Designing a minibinder against a Bacillus haynesii transcriptional regulator

The target is a helix-turn-helix transcriptional regulator from Bacillus haynesii, or possibly one domain of it. The site spans several helices, their neighbouring loops and an exposed strand. The binder has 67 residues, forming three helices and a strand.

Target sequence: MYPSLAELLKRKDVSMEVKRQKGKPDKKVYMITEQGKQTLCDRLSQPMEHEVMLKKNDFLLRVFFGSNAPTDSIIQHIKDHKRKLEEALHVFEVLEKWLRTEERENPNFKYWLLTINYGKSQFSSLIKWCDESIKEIR

Starting binder: GEERRRRERKRLAVLADRAFGPDSPYPNAFVSPDPLVVVVEDDDTDEEKEAAAAALENIAALIRGEQ

Structure prediction before any mutation:
Amino acid sequence: MYPSLAELLKRKDVSMEVKRQKGKPDKKVYMITEQGKQTLCDRLSQPMEHEVMLKKNDFLLRVFFGSNAPTDSIIQHIKDHKRKLEEALHVFEVLEKWLRTEERENPNFKYWLLTINYGKSQFSSLIKWCDESIKEIR
Amino acid sequence: GEERRRRERKRLAVLADRAFGPDSPYPNAFVSPDPLVVVVEDDDTDEEKEAAAAALENIAALIRGEQ
Repeated sequence: MYPSLAELLKRKDVSMEVKRQKGKPDKKVYMITEQGKQTLCDRLSQPMEHEVMLKKNDFLLRVFFGSNAPTDSIIQHIKDHKRKLEEALHVFEVLEKWLRTEERENPNFKYWLLTINYGKSQFSSLIKWCDESIKEIR
Repeated sequence: GEERRRRERKRLAVLADRAFGPDSPYPNAFVSPDPLVVVVEDDDTDEEKEAAAAALENIAALIRGEQ
């Protein structure tokens, strides 16, 4: 069930084709249409209209109001956050390795790596923040 | 071969979706070699279908221009 997809199919920005496969389950192929490509190109060429905004972040809210909880509870939240960041950083390394070995010829390769490197830089910096923050509030 | 790579791509799409959530762009790099094409198979697992849904929603959001 893909609610956003139904709207795009109705607008004809995306098309769907069912392909039968001998000896395999049927597959649905969703493709952006020529109309959708034009819309995408126009959107990608326009300046962004919004400032950088922080999305709601439950972890940061817990830290922000941290004087209302035992210090050890806040430290544990930061430790749990660090562990999740480390796991995510490892996932970026796995994704990057596969792209470098299997997708170097893909025209999207350099753009995908840019976004992965953005994420790796962000998470590495946040891991340092976690360590420093634990020291600060102990 | 090509089937092995297709299966591994699906595994990586699920891994990315689990690690970074449905709003991240990373599933789009792995659901298909063309990020503007999403393939959903009838025997995909629920997790593989969720990664495909995340990839489709990213395309939808960008085309709509709402976010």

Every structure and binding effect described here is computed, not measured. Each design makes substitutions in the incumbent, the best binder so far, and is compared with it.

Problem. We change arginine 5 to lysine, proline 33 to aspartate and alanine 60 to leucine. The old residues touch target Glu102, Asn106 and Leu8, respectively. A colleague expects poorer binding. Do you agree?

Solution. Binding is predicted to be stronger, and all three substitutions carry forward. Binder Lys5 lies against target Trp98 and forms a salt bridge with Glu103, binder Asp33 keeps the backbone hydrogen bond to target Asn106, and the larger Leu60 adds target Asp13. Broader contact probably helps, though no substitution can be credited alone.

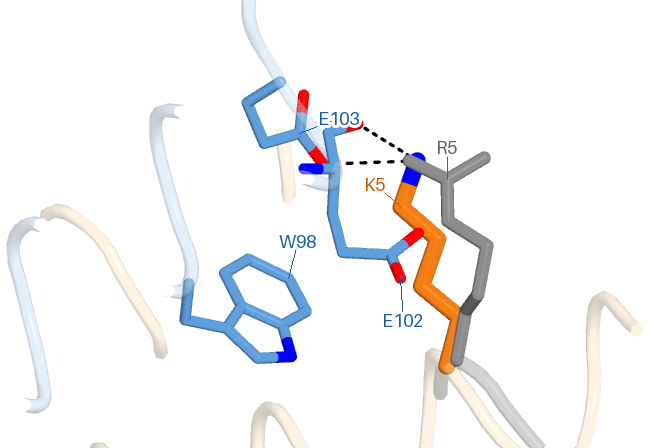
Arginine 5 to lysine beside target Trp98, Glu102 and Glu103, with the old side chain gray, the new one orange and target residues blue. The close-ups each come from a single predicted structure, whose polar contacts are dashed; the text goes by what most predictions agree on, which may be fewer bonds.

Problem. In the third helix, we change alanine 53 to arginine, leucine 56 to methionine, leucine 62 to isoleucine and arginine 64 to serine. The old residues meet target Leu5; Leu8, Val14 and Tyr30; Leu40; and the like-charged Arg11, respectively. Is this an improvement?

Solution. No, a predicted regression, so the incumbent stays. Binder Arg53 only grazes target Tyr2, Met56 trades target Leu8 and Val14 for Leu5, and Ser64 finds no steady partner. Poorer hydrophobic packing may be responsible.

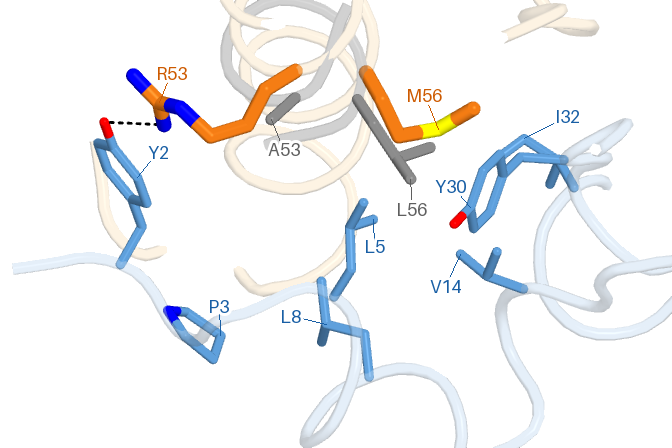
Leucine 56 to methionine and alanine 53 to arginine, with target Tyr2, Leu5, Leu8, Val14 and Tyr30.

Problem. We change leucine 15 to glutamate in the first helix, where it rests on target Val91. How is the bound state affected?

Solution. It is predicted to be destabilised. Binder Glu15 scarcely reaches the valine. A carboxylate is costly to strip of water, and a hydrocarbon partner offers nothing in return, which probably explains the loss.

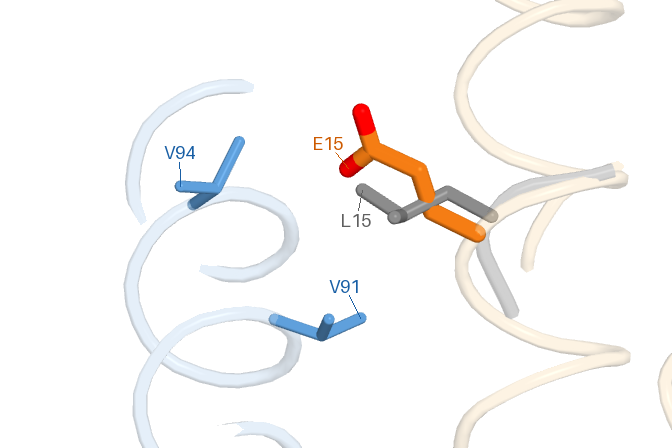
Leucine 15 to glutamate, with target Val91 and Val94.

Problem. We change leucine 15 to phenylalanine, phenylalanine 30 to isoleucine, serine 32 to arginine and proline 35 to tyrosine. Binder Leu15 touches target Val91, and Phe30 covers target Leu95, Trp98 and Leu99. Binder Ser32 grazes target Trp112, while Pro35 rests on it and Asn108. Is binding tighter or looser?

Solution. Far looser, by prediction. No reliable bound arrangement emerges, so contacts cannot explain the result. Losing an aromatic ring from a hydrophobic patch is one possible cause.

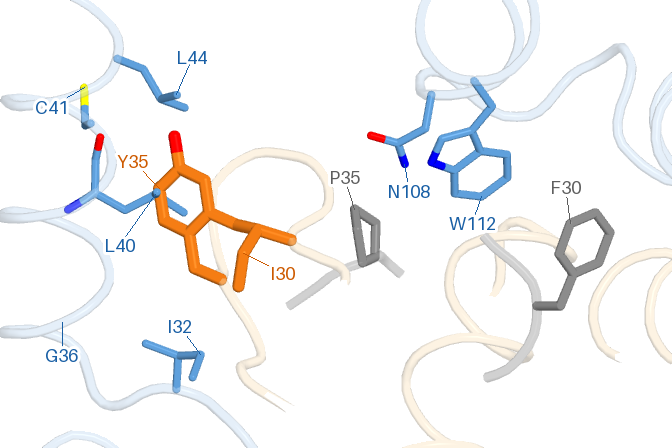
Phenylalanine 30 to isoleucine and proline 35 to tyrosine, laid onto the earlier design's pose, with target Ile32, Leu40, Asn108 and Trp112.

Problem. We change alanine 19 to leucine, lysine 49 to arginine and isoleucine 63 to aspartate. Binder Ala19 touches target Val91, Lys49 brushes target Leu5, and Ile63 nestles among target Ile32, Gly36, Thr39 and Leu40. Is a colleague right to expect weaker binding?

Solution. Yes, predicted binding is much weaker, and the binder cannot be placed with confidence. A charge in the largely nonpolar niche around position 63 is a plausible cause, though it is not tested alone.

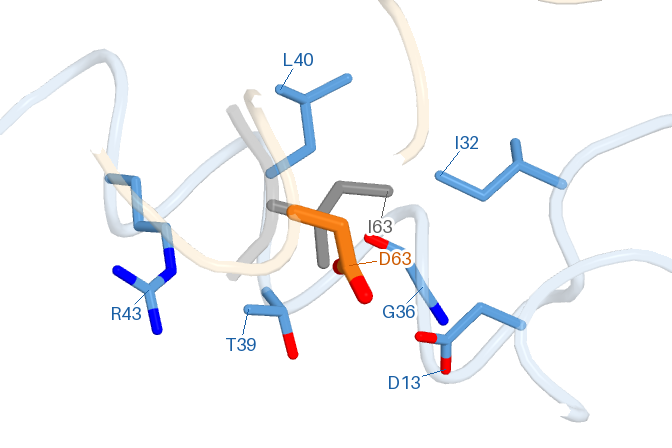
Isoleucine 63 to aspartate, with target Ile32, Gly36, Thr39 and Leu40.

Problem. We change lysine 5 to valine, alanine 54 to glutamine and isoleucine 63 to tryptophan. Binder Lys5 engages target Trp98, Glu102 and Glu103, Ala54 touches target Tyr2, and Ile63 occupies the same niche. Does binding improve?

Solution. No, the prediction is a large regression, with no dependable pose. Valine cannot make a salt bridge, and tryptophan may be too bulky for the niche; either could contribute.

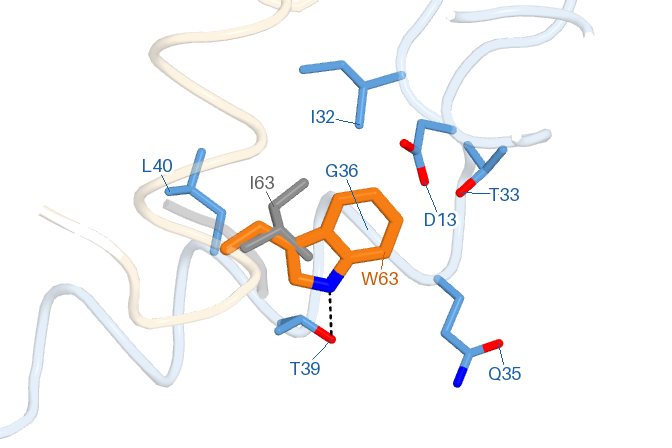
Isoleucine 63 to tryptophan, with target Asp13, Ile32, Thr39 and Leu40.

Problem. We change arginine 9 to leucine, aspartate 23 to valine and proline 35 to leucine. Binder Arg9 lies on target Trp98 and pairs with Glu103, Asp23 hydrogen-bonds to target Tyr2, and Pro35 touches target Asn108 and Trp112. What happens to the bound state?

Solution. It is strongly destabilised in the model, and its geometry is uncertain. Two polar side chains and a loop-stiffening proline disappear together, so the cause remains open.

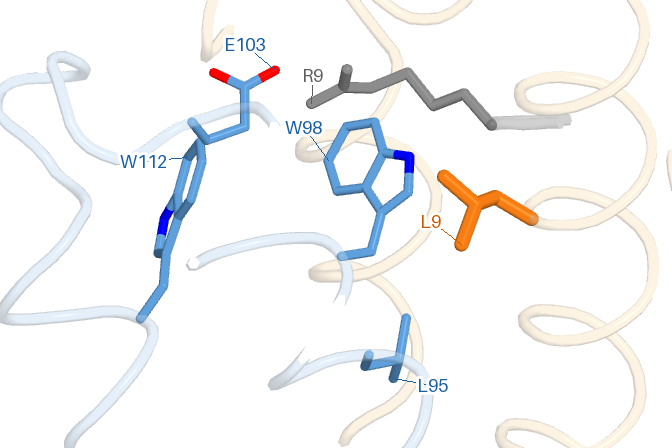
Arginine 9 to leucine, with target Leu95, Trp98, Glu103 and Trp112.

Problem. We change phenylalanine 20 to valine, valine 37 to threonine and isoleucine 63 to leucine. Binder Phe20 spans target Ala88, Val91, Phe92 and Phe123, Val37 on the strand touches target Met31, and Ile63 fills its niche. Does the binder hold more tightly or more loosely?

Solution. More loosely, the model says. Binder Val20 retains only target Phe92, and Thr37 makes just glancing contact. Binder Leu63 keeps the niche but loses a backbone hydrogen bond to target Arg43. Reduced hydrophobic coverage is a likely reason.

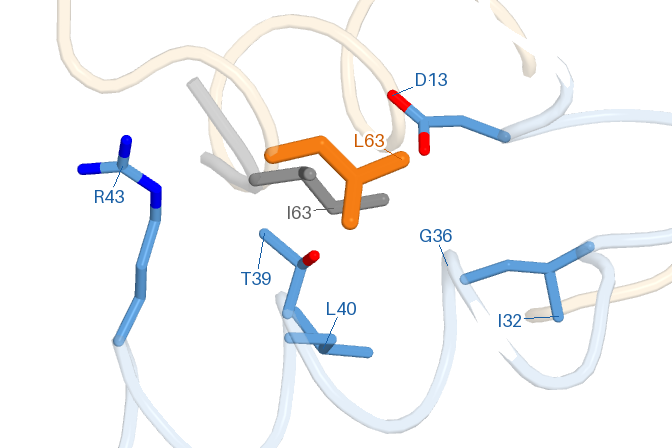
Isoleucine 63 to leucine, with target Ile32, Thr39, Leu40 and Arg43.

Problem. We change alanine 19 to tyrosine, aspartate 23 to asparagine, phenylalanine 30 to tryptophan and aspartate 33 to serine. The old residues contact target Val91; Tyr2; Leu95, Trp98 and Leu99; and Asn106, respectively. A colleague foresees poorer binding. What is your opinion?

Solution. The prediction agrees with the colleague. Binder Tyr19 gains a hydrogen bond to target Glu87, but Asn23 lets go of target Tyr2, and Trp30 exchanges target Trp98 for Ile116. Binder Leu15 also leaves target Val91, suggesting that the larger rings disturb the fit.

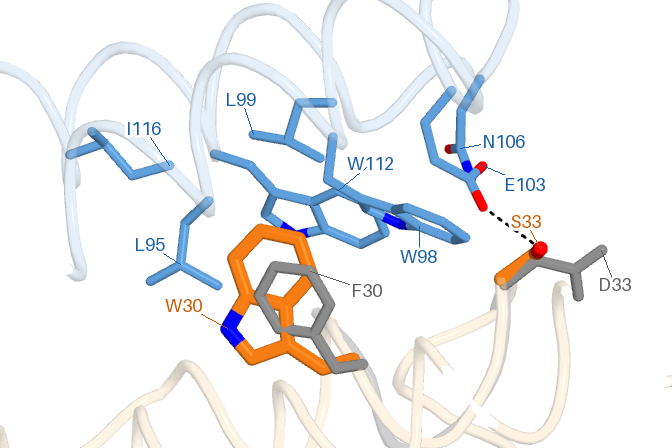
Phenylalanine 30 to tryptophan and aspartate 33 to serine, with target Leu95, Trp98, Leu99, Asn106 and Ile116.

Problem. In the second helix, we change tyrosine 26 to serine, alanine 29 to phenylalanine and phenylalanine 30 to leucine. Binder Tyr26 touches target Phe92, Thr115 and Ile116, Ala29 touches target Trp112, and Phe30 covers target Leu95, Trp98 and Leu99. Is this an advance?

Solution. No, predicted binding worsens, and no trustworthy pose is found. Removing two rings while crowding a small residue's place could spoil this helix's fit.

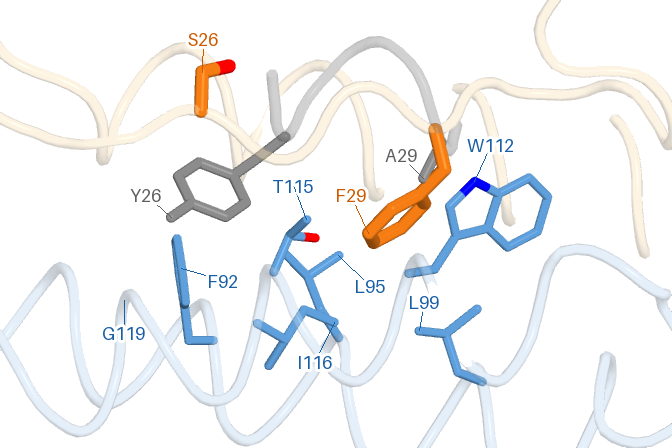
Tyrosine 26 to serine and alanine 29 to phenylalanine, with target Phe92, Trp112, Thr115 and Ile116.

Problem. We change aspartate 17 to tyrosine in the first helix, at a position with no steady target contact. How would you characterise the effect on the bound state?

Solution. It is predicted to be greatly stabilised, and this design becomes the incumbent. Binder Tyr17 has no steady target contact either. Elsewhere, binder Leu60 gains target Val14 and Phe20 loses target Phe123. These contacts do not explain the gain, which might arise within the binder's own fold.

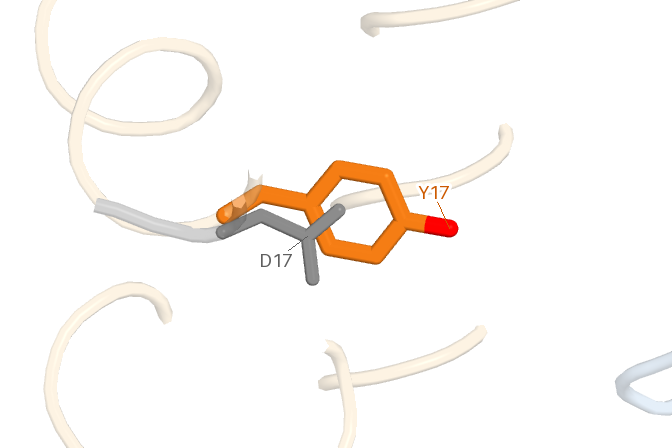
Aspartate 17 to tyrosine, with no target residue close enough to be drawn.

Problem. We change leucine 15 to glutamate, valine 37 to serine and glutamate 57 to serine. The first two old residues touch target Val91 and Met31, while binder Glu57 touches target Leu8 and pairs with Arg11. Tighter or looser?

Solution. Looser, as computed. The packing partners remain, but the salt bridge goes, and polar groups now face target Val91 and Met31. Binder Glu15 is a suspect, having already fared worse alone.

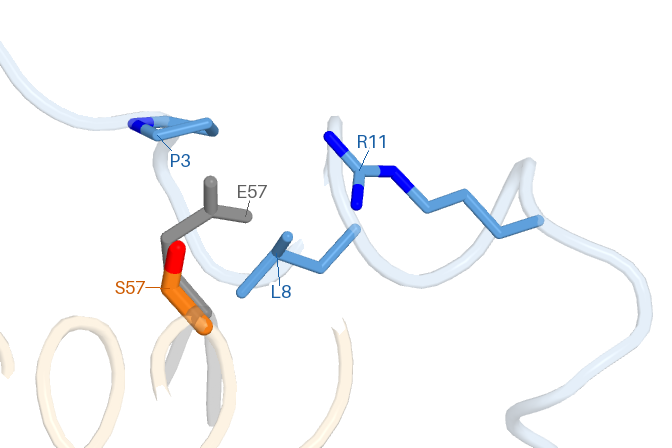
Glutamate 57 to serine, with target Pro3, Leu8 and Arg11.

Problem. We change glycine 1 to aspartate, lysine 5 to arginine and tyrosine 26 to phenylalanine. Binder Gly1 has no steady partner, Lys5 engages target Trp98, Glu102 and Glu103, and Tyr26 hydrogen-bonds to the backbone of target Thr115. Is a colleague justified in expecting weaker binding?

Solution. Yes, according to the prediction. Binder Phe26 keeps the ring's packing but lacks the hydrogen bond. Binder Arg5 pairs with both target glutamates yet leaves Trp98, and binder Glu8 loses its hydrogen bond to that tryptophan. Any of these losses could matter.

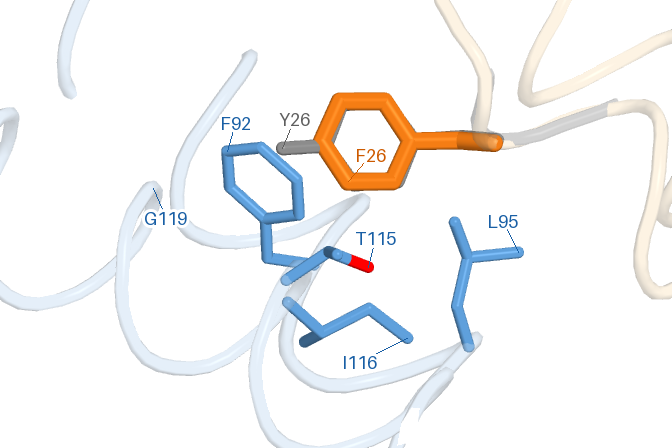
Tyrosine 26 to phenylalanine, with target Phe92, Thr115 and Ile116.

Problem. We change proline 22 to aspartate, glutamate 41 to valine, aspartate 42 to glutamate and isoleucine 63 to valine. The first three old residues meet target Tyr2, Lys27 and Asp26, respectively, and binder Ile63 sits in its niche. Does this improve binding?

Solution. No, a large regression is predicted. Binder Asp22 loses target Tyr2, Val41 only skims target Lys27, and the shorter Val63 no longer reaches target Ile32. Binder Leu36 also loses its backbone hydrogen bond to that isoleucine, so the strand pairing may be fraying.

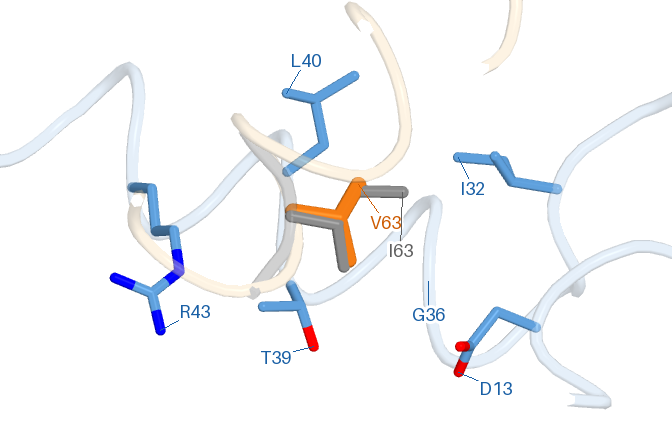
Isoleucine 63 to valine, with target Ile32, Gly36, Thr39 and Leu40.

Problem. We change proline 27 to tyrosine in the second helix, where it makes no steady target contact. What becomes of the bound state?

Solution. The model finds it destabilised. Binder Tyr27 has no steady partner either, but Lys5 loses its salt bridge to target Glu103 and Glu8 its hydrogen bond to target Trp98. The effect seems indirect; perhaps the rigid proline sets the local backbone shape.

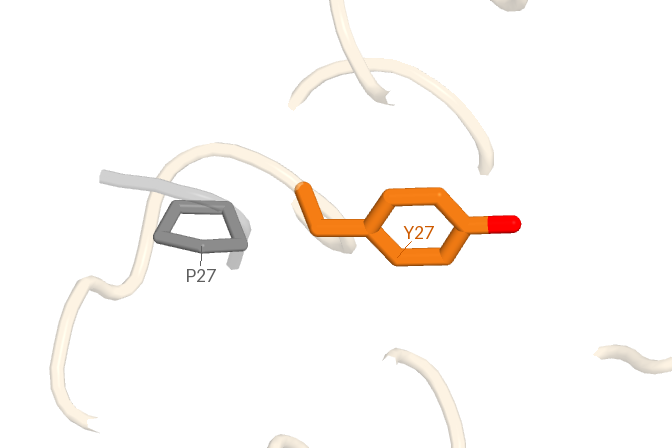
Proline 27 to tyrosine, with no target residue near enough to be drawn.

Problem. We change arginine 9 to glutamine, phenylalanine 20 to arginine and aspartate 42 to serine. Binder Arg9 engages target Trp98 and Glu103, Phe20 covers target Ala88, Val91 and Phe92, and Asp42 pairs backbones with the like-charged target Asp26. Is the hold tighter or looser?

Solution. Much looser, by prediction. Binder Ser42 removes the like-charge pairing, but Gln9 reduces a salt bridge to a hydrogen bond, and Arg20 retains only target Phe92. As with valine there, incomplete coverage of the hydrophobic patch probably hurts.

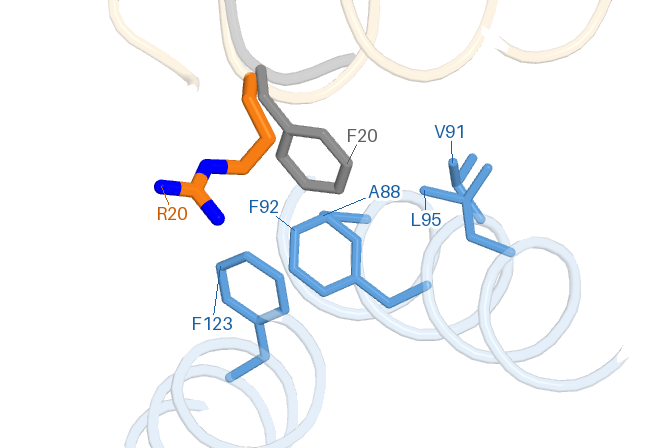
Phenylalanine 20 to arginine, with target Ala88, Val91, Phe92 and Phe123.

Problem. We change leucine 12 to glutamate, aspartate 33 to asparagine, alanine 53 to arginine and glutamate 57 to serine. The old residues contact target Leu95 and Trp98; Asn106; Ser4 and Leu5; and Leu8 and Arg11, respectively. A colleague expects poorer binding. Do you?

Solution. Predicted binding is stronger, and all four substitutions carry forward. Binder Glu12 loses target Leu95 and Ser57 gives up the salt bridge. However, binder Arg53 lies along target Tyr2, Ser4 and Leu5 and hydrogen-bonds to the Pro3 backbone, while binder Arg64 gains a hydrogen bond to the backbone of target Leu8. These additions may outweigh the losses. Binder Arg53 and Ser57 each appeared in a poorer design earlier, so context seems to matter.

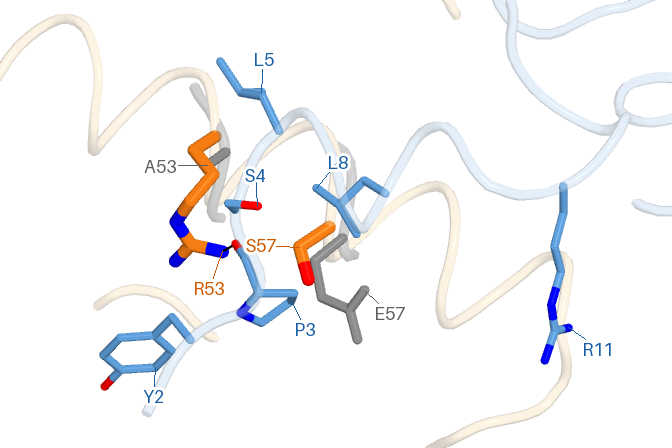
Alanine 53 to arginine and glutamate 57 to serine, with target Tyr2, Pro3, Ser4, Leu5, Leu8 and Arg11.

This incumbent is the best design overall, predicted to bind far better than the starting binder, with a confidently modelled interface. It carries Lys5, Glu12, Tyr17, Asn33, Arg53, Ser57 and Leu60.

Final binder: GEERKRRERKREAVLAYRAFGPDSPYPNAFVSNDPLVVVVEDDDTDEEKEAARAALSNILALIRGEQ

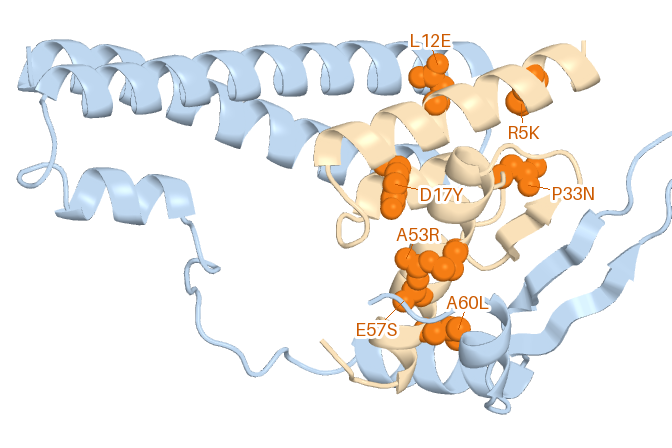
The whole final complex, with the target pale blue, the binder pale orange and side chains that differ from the start as orange spheres.

What, then, does this target want? The predictions favor hydrophobic cover for the target helix bearing Val91, Phe92 and Leu95, supplied by binder Leu15, Phe20, Tyr26 and Phe30. Beside it, they favor positive side chains at binder positions 5 and 9, lying on target Trp98 and reaching Glu103. The binder strand pairs backbones with target Asp26, Lys28, Tyr30 and Ile32. On the third helix, they favor leucines at 56 and 60 against target Leu8, isoleucine at 63 against target Ile32 and Leu40, and, in a suitable context, arginine at 53 along the target's amino terminus.

Single substitutions give the clearest predicted preferences in the binder: tyrosine over aspartate at 17 and proline over tyrosine at 27, both without steady target contact, and leucine over glutamate at 15. More tentatively, since other changes came with them, the predictions argue against replacing the rings at 20, 26 and 30, removing the charges at 5 and 9, or changing the size, shape or polarity of Ile63.